# Side-chain swaps in a nanobody directed at an LpdD-like protein

A surface that mixes acidic, basic and aliphatic side chains poses a double problem: a binder must cover the nonpolar patches without stranding the neighbouring charges away from water. Such a site, formed by helices and a nearby loop, lay on an LpdD-like chaperone-like domain-containing protein from Bacillota.

Target sequence: MITEELYGGYTVSCDIIPMGKDYTLAVYGGDTPHVGSVVMSSARPSLTGEGIGVTSSVLTGLGHKDDVVAKLFAEAVAKRGNCTAVCACGIHIDDIDSAQLETVKQSCEKLLQRVLETIGCGS

Starting nanobody: QVQLQESGGGLVQPGGSLRLSCAASGFSHIFYYMSWVRQAPGEGREWVSSITAYIGYAWYADSVKGRFTIARDNVKNTLYLLMDSLKSDDTAVYYCAKTDLGLGGHDEVYWGQGTQVTVSS

Modelled complex:
Amino acid sequence: MITEELYGGYTVSCDIIPMGKDYTLAVYGGDTPHVGSVVMSSARPSLTGEGIGVTSSVLTGLGHKDDVVAKLFAEAVAKRGNCTAVCACGIHIDDIDSAQLETVKQSCEKLLQRVLETIGCGS
Amino acid sequence: QVQLQESGGGLVQPGGSLRLSCAASGFSHIFYYMSWVRQAPGEGREWVSSITAYIGYAWYADSVKGRFTIARDNVKNTLYLLMDSLKSDDTAVYYCAKTDLGLGGHDEVYWGQGTQVTVSS
């Protein structure tokens, strides 16, 4: 489990579960962690048409911000590992202002950096 | 509204260097990352490198790692690809791409028109 600070004592965390060459990720935090979205991304060695080395499928509940984060993590991990990655995400933050939103964006990217460094270390 | 325009391609000898630029405008999204993607003649598109929007964390395809560097200038809204130790295998059209992580959509990817890089003696 890797954890980044948000603000006001809230955090965002990622659990990484290796599944052979593939990965399952859970990204959660804020004031009410939950499961809002699930994204599965698979790396492809060659493309005809569109996409950037991955194909993604999205299952979205009521949490629209969670699919953004789930997609970021799943796609980045699938590219990094040349694999399939699933990310379930649930970050809830009531009444977020623009400064707090910038903090969340930066912390999610820092969390992703640490996740990608962890995955790259052993494979 | 998103507009991407690549430049800096050209003919270079093996072992040479180039810097590609991508001028970007029309951005208004919460999350995104930027990428370079290349397409050699008769081949599919190959991901080269990506960089995150806010902290600038970069990652690379194995085929270019250690030779290419992706960078951003947030003041100029310009994405760069510094290419060193170029090989004939690097000959391709290089595209700048913006991957928007917007709500509910499939791949919301905006593409530039591409710039040709040719590595030959």

All structures and binding effects were computed, so experiments might show something different. Numbering ran sequentially along each chain, not by an antibody scheme. Each step was compared with the parent sequence, meaning the best design up to that point.

## Step 1: L101W

The CDR3 swap L101W was predicted to be deleterious. The nanobody had no reliable placement on the target with either leucine or the bulkier tryptophan, so contacts could not explain the result. Leu101 was kept.

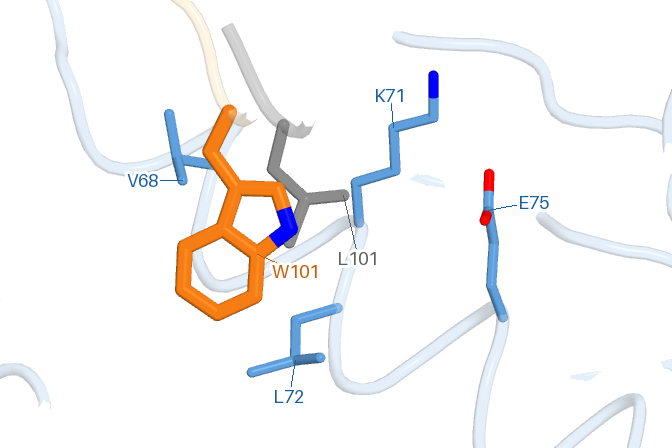
L101W beside target Val68, Lys71, Leu72 and Glu75, with the old side chain gray, the new one orange and target residues blue. Dashes in these pictures mark polar contacts in a single prediction; the discussion ignores those that don't recur across predictions.

## Step 2: S28T

In CDR1, S28T was predicted to be neutral. Threonine kept the hydroxyl and added a methyl group, but formed no persistent contact with the target. The parent sequence was unchanged.

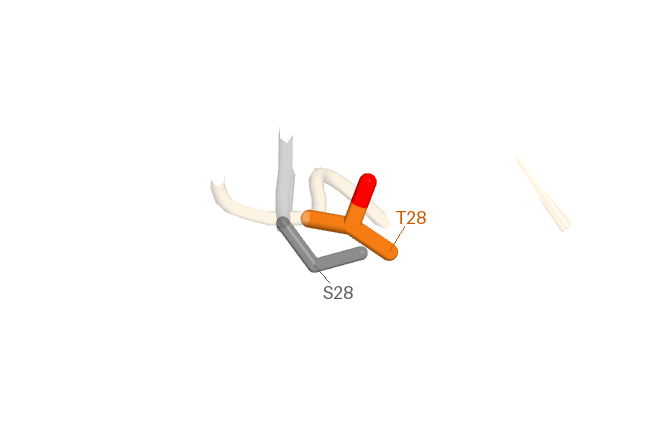
S28T, with no target residue near enough to be drawn.

## Step 3: L101V

The prediction for L101V was deleterious. Shortening this CDR3 side chain left the binding geometry unresolved, with no contacts to interpret, and the swap was discarded.

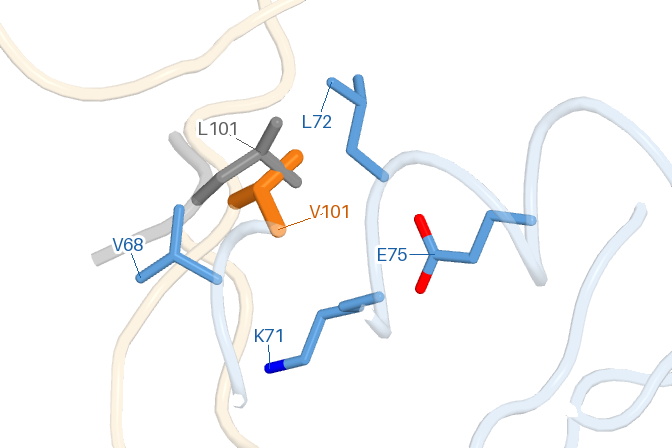
L101V beside target Val68, Lys71, Leu72 and Glu75.

## Step 4: S50Y

S50Y, in CDR2, was predicted to be deleterious. A large aromatic side chain replaced a small polar one, but neither design docked convincingly, leaving the cause unknown. Ser50 stayed.

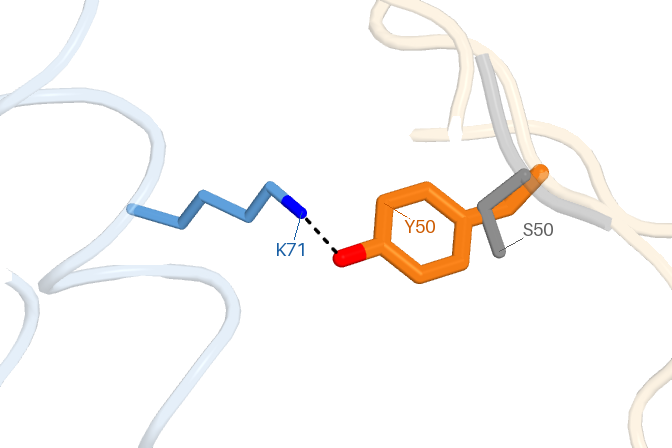
S50Y near target Lys71, with the old binder laid onto the new pose.

## Step 5: T99E

The swap T99E was predicted to be strongly beneficial. The previously unplaced nanobody now adopted a defined pose, in which Glu99 of CDR3 formed a salt bridge with target Lys79 and rested against target Ile52. Glutamate supplied reach and a charge that threonine lacked, which probably outweighed repulsion from the target's nearby Glu75. This variant became the parent sequence.

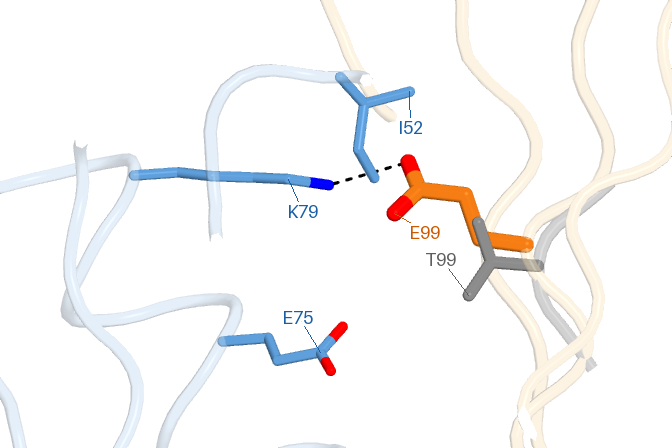
T99E among target Ile52, Glu75 and Lys79.

## Step 6: F31Q

A strongly deleterious effect was predicted for F31Q in CDR1. Phe31 had nestled against target Val68, Val69, Leu72, Lys105 and Cys108, whereas glutamine found no lasting partner, suggesting that an amide suited this largely nonpolar patch poorly. Binder Tyr54 gained packing with target Glu102 and Gln106, but binder Ile30, Tyr33 and Ser50 lost contacts. The swap was dropped.

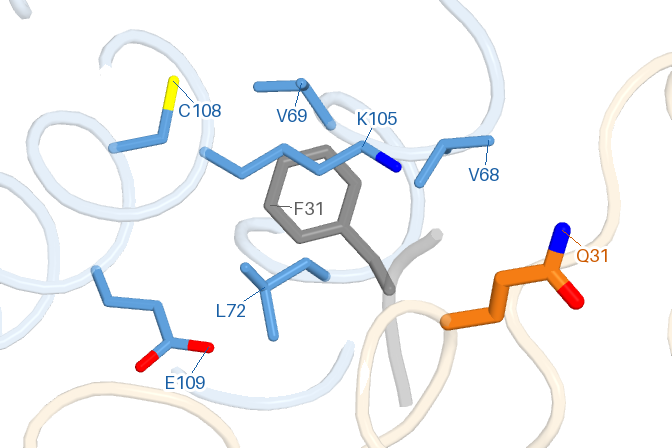
F31Q with target Val68, Val69, Leu72, Lys105, Cys108 and Glu109.

## Step 7: G105D

G105D was predicted to be strongly deleterious. Gly105 of CDR3 had made no consistent target contact, yet with aspartate the complex became uncertain. No direct contact explained this, although the loop may have needed glycine's backbone freedom. Glycine was retained.

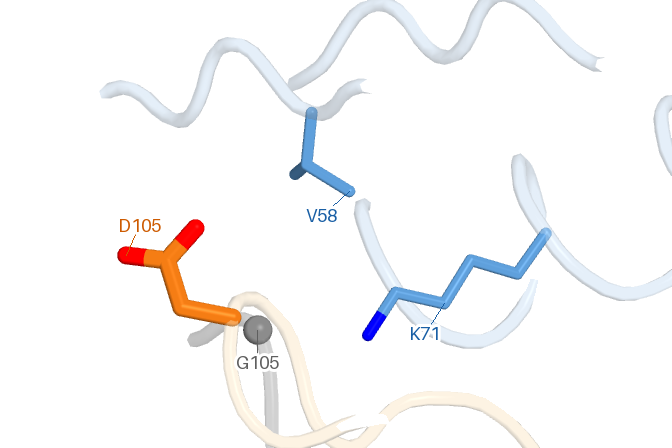
G105D near target Val58 and Lys71, with the variant laid onto the earlier design's pose.

## Step 8: L101V

Repeated with Glu99 present, L101V was predicted to be strongly deleterious. Leu101 had lain against target Lys71 and Leu72, and with valine no dependable pose remained. The shorter, β-branched side chain perhaps failed to reach this helix. Since tryptophan had also fared worse in the starting design, shape seemed to matter beyond hydrophobicity. Leucine stayed.

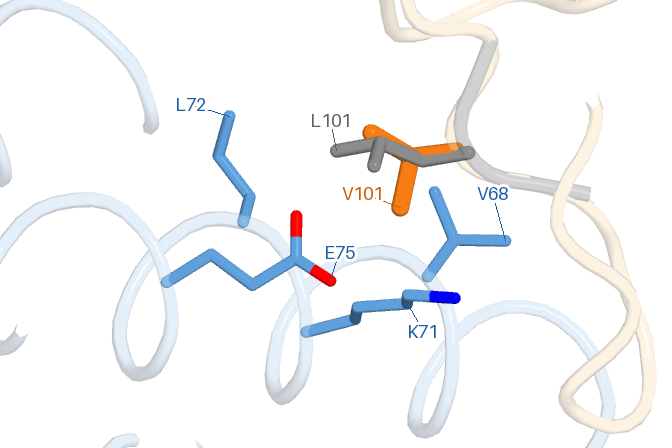
L101V with target Val68, Lys71, Leu72 and Glu75.

## Step 9: G104R

The CDR3 swap G104R was predicted to be neutral. A hydrogen bond from the glycine backbone to target Asp67 gave way to arginine packing against target Thr60. Binder Trp47 and Val109 also gained contact with target Ile52, while binder Ser50 lost its hydrogen bond to target Lys79. Gains and losses apparently balanced, and the swap was not carried forward.

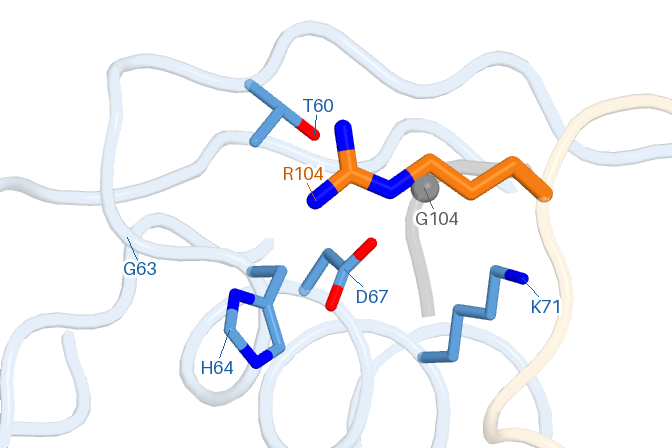
G104R near target Thr60, Gly63, His64, Asp67 and Lys71.

## Step 10: Y57R

For Y57R in CDR2, the predicted effect was strongly deleterious. Tyr57 had hydrogen-bonded to target Arg80 and covered target Gln113 and Leu116, but the variant could not be placed reliably. Removing the ring and bringing a positive charge toward Arg80 were both plausible causes. Tyr57 was kept.

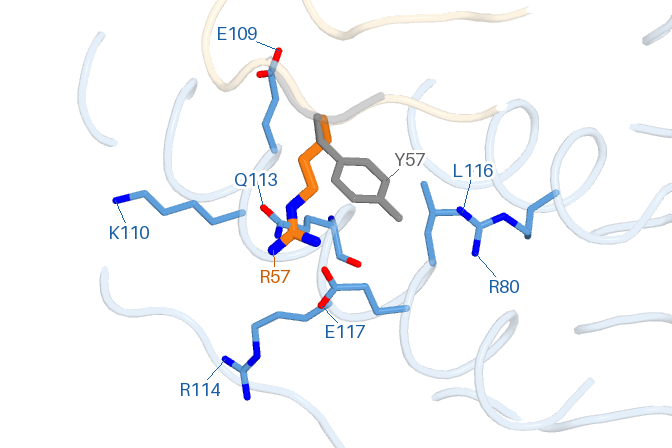
Y57R laid onto the earlier design's pose, with target residues including Arg80, Gln113 and Leu116.

## Step 11: I55L

I55L was predicted to be strongly deleterious. Ile55 of CDR2 had packed against target Gln106, Glu109 and Lys110, with its backbone hydrogen-bonded to Glu109. With leucine, the binding mode became unclear. Because the two residues are isomers, the result pointed to a need for isoleucine's particular branching. The parent sequence stood.

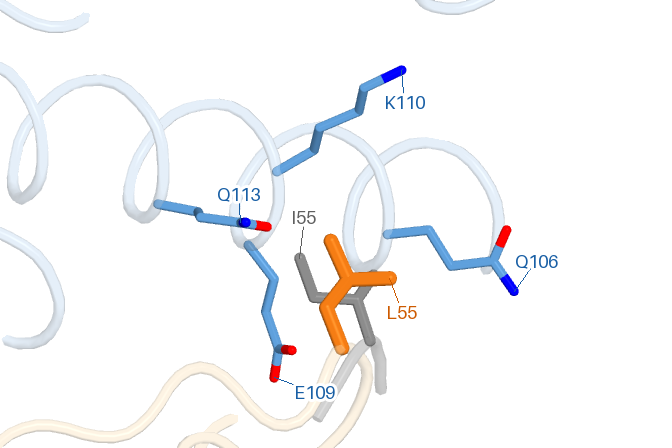
I55L beside target Gln106, Glu109, Lys110 and Gln113.

## Step 12: G102S

In CDR3, G102S was predicted to be strongly deleterious. The Gly102 backbone had hydrogen-bonded to target Lys71, whereas the serine variant lacked a credible pose. Even a small side chain may have crowded the interface or altered the loop's turn. The swap was rejected.

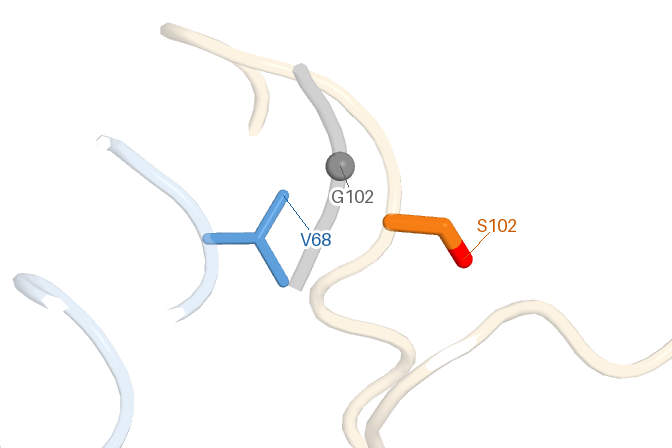
G102S near target Val68.

## Step 13: F31Y

F31Y was predicted to be strongly beneficial. The CDR1 ring still lay against target Val68, Leu72 and Lys105, and although it no longer touched Val69 or Cys108, it gained a hydrogen bond to target Glu109. Tyrosine thus appeared well matched to a nonpolar patch with an acidic rim.

Other contacts shifted and may have contributed. Binder Tyr33 exchanged a hydrogen bond to the backbone of target Leu72 for bonds to Glu75 and Lys79, and binder Tyr54 reached target Glu102. Binder Ile30 and Ser50 lost their respective contacts with target Lys105 and Lys79. T99E+F31Y became the parent sequence.

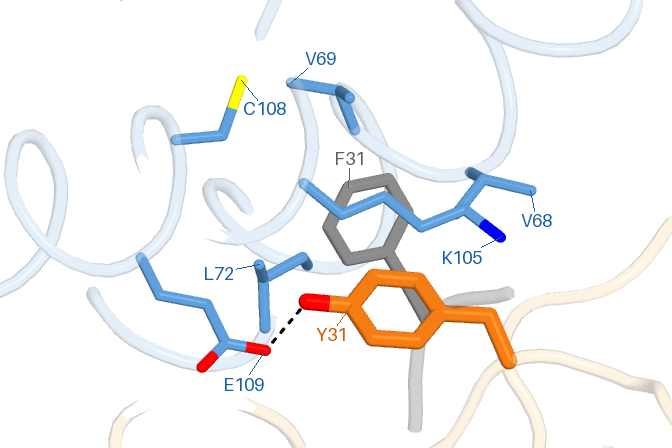
F31Y with target Val68, Val69, Leu72, Lys105, Cys108 and Glu109.

## Step 14: Y31R

A strongly deleterious outcome was predicted for Y31R. Tyr31 had combined packing with a bond to target Glu109, and its replacement left no well-defined complex. Arginine could in principle pair with that glutamate, but this result, like that for glutamine, suggested that a polar group could not substitute for the ring. Tyr31 remained.

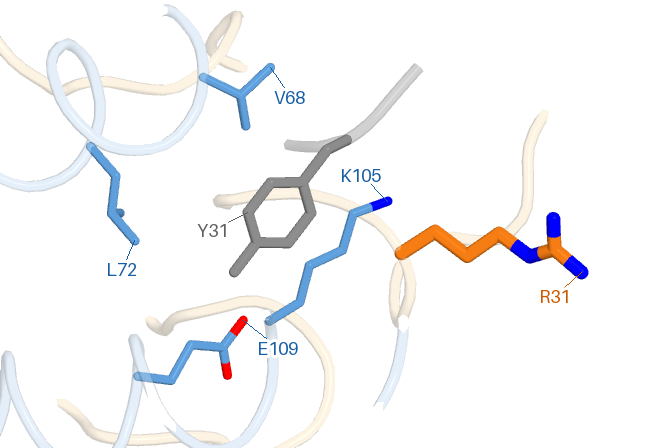
Y31R laid onto the earlier design's pose, beside target Val68, Leu72, Lys105 and Glu109.

## Step 15: T52K

The CDR2 swap T52K was predicted to be strongly deleterious. Thr52 had both touched and hydrogen-bonded to target Glu109, while the lysine variant had no trustworthy placement. Despite its complementary charge, lysine was probably too long for the space. Threonine was kept.

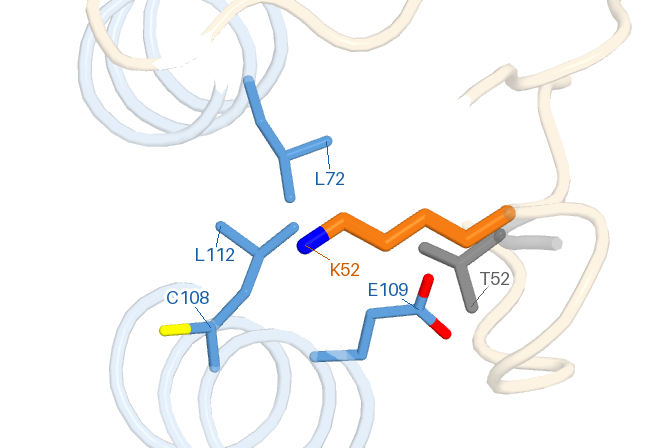
T52K laid onto the earlier design's pose, near target Leu72, Cys108, Glu109 and Leu112.

## Step 16: E99I

E99I was predicted to be strongly deleterious. Isoleucine packed against target Ile52 and removed the like charge beside target Glu75, but forfeited the salt bridge to target Lys79. The backbone of binder Asp100 also lost its hydrogen bond to target Lys71. Nonpolar contact apparently could not compensate, and Glu99 stayed.

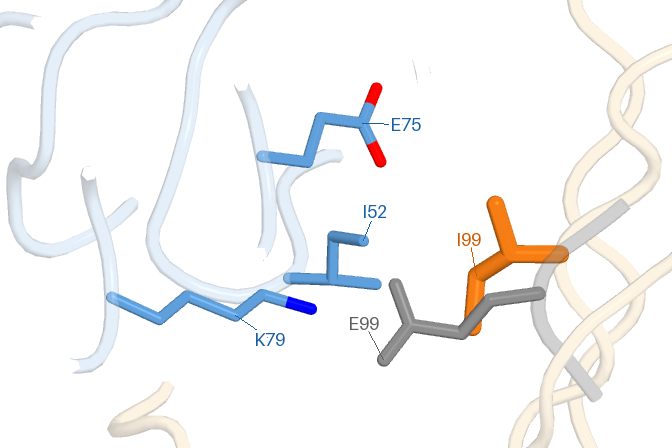
E99I among target Ile52, Glu75 and Lys79.

## Step 17: E99L

The prediction for E99L was strongly deleterious. Leucine likewise contacted target Ile52 at the expense of the salt bridge. The backbone hydrogen bond to target Lys71 moved from binder Asp100 to Gly102, and binder Tyr31 lost contact with target Lys105. With threonine, isoleucine and leucine all behind glutamate, the carboxylate was the likely advantage. The swap was discarded.

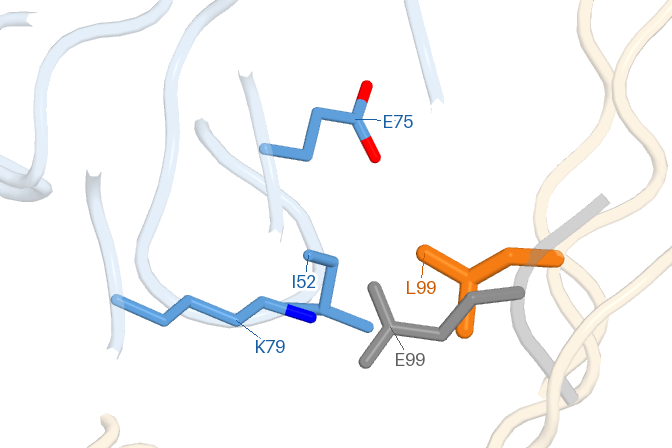
E99L among target Ile52, Glu75 and Lys79.

## The resulting design

The best design overall was F31Y+T99E, which had a confidently modelled interface and was predicted to be far better than the start.

Final sequence: QVQLQESGGGLVQPGGSLRLSCAASGFSHIYYYMSWVRQAPGEGREWVSSITAYIGYAWYADSVKGRFTIARDNVKNTLYLLMDSLKSDDTAVYYCAKEDLGLGGHDEVYWGQGTQVTVSS

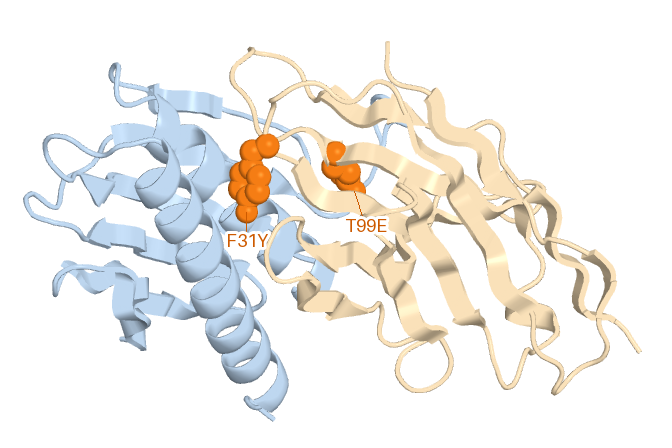
The whole final complex, with the target pale blue, the binder pale orange and the F31Y+T99E side chains as orange spheres.

The predictions favored glutamate at binder position 99, paired with target Lys79, and an aromatic ring at position 31, preferably tyrosine, which covered target Val68 and Leu72 while bonding to Glu109. They also favored keeping the binder's compact Thr52 and β-branched Ile55 at target Glu109, its aromatic Tyr57 over target Gln113 and Leu116, and its Leu101 against target Lys71 and Leu72. Binder Tyr33, Trp47, Tyr54, Trp59 and Trp111 added aromatic packing, and binder Asp62 paired with target Arg80, although none of these was varied.

Binder positions 28 and 104 tolerated the swaps tried. The changes to avoid, according to the predictions, were aliphatic residues at 99, loss of the rings at 31 or 57, large side chains at 50 or 52, reshaped side chains at 55 or 101, and replacement of Gly102 or Gly105. Overall, the modelled site favored closely fitted nonpolar packing, with polar groups placed where they could reach a charged partner without disturbing that fit.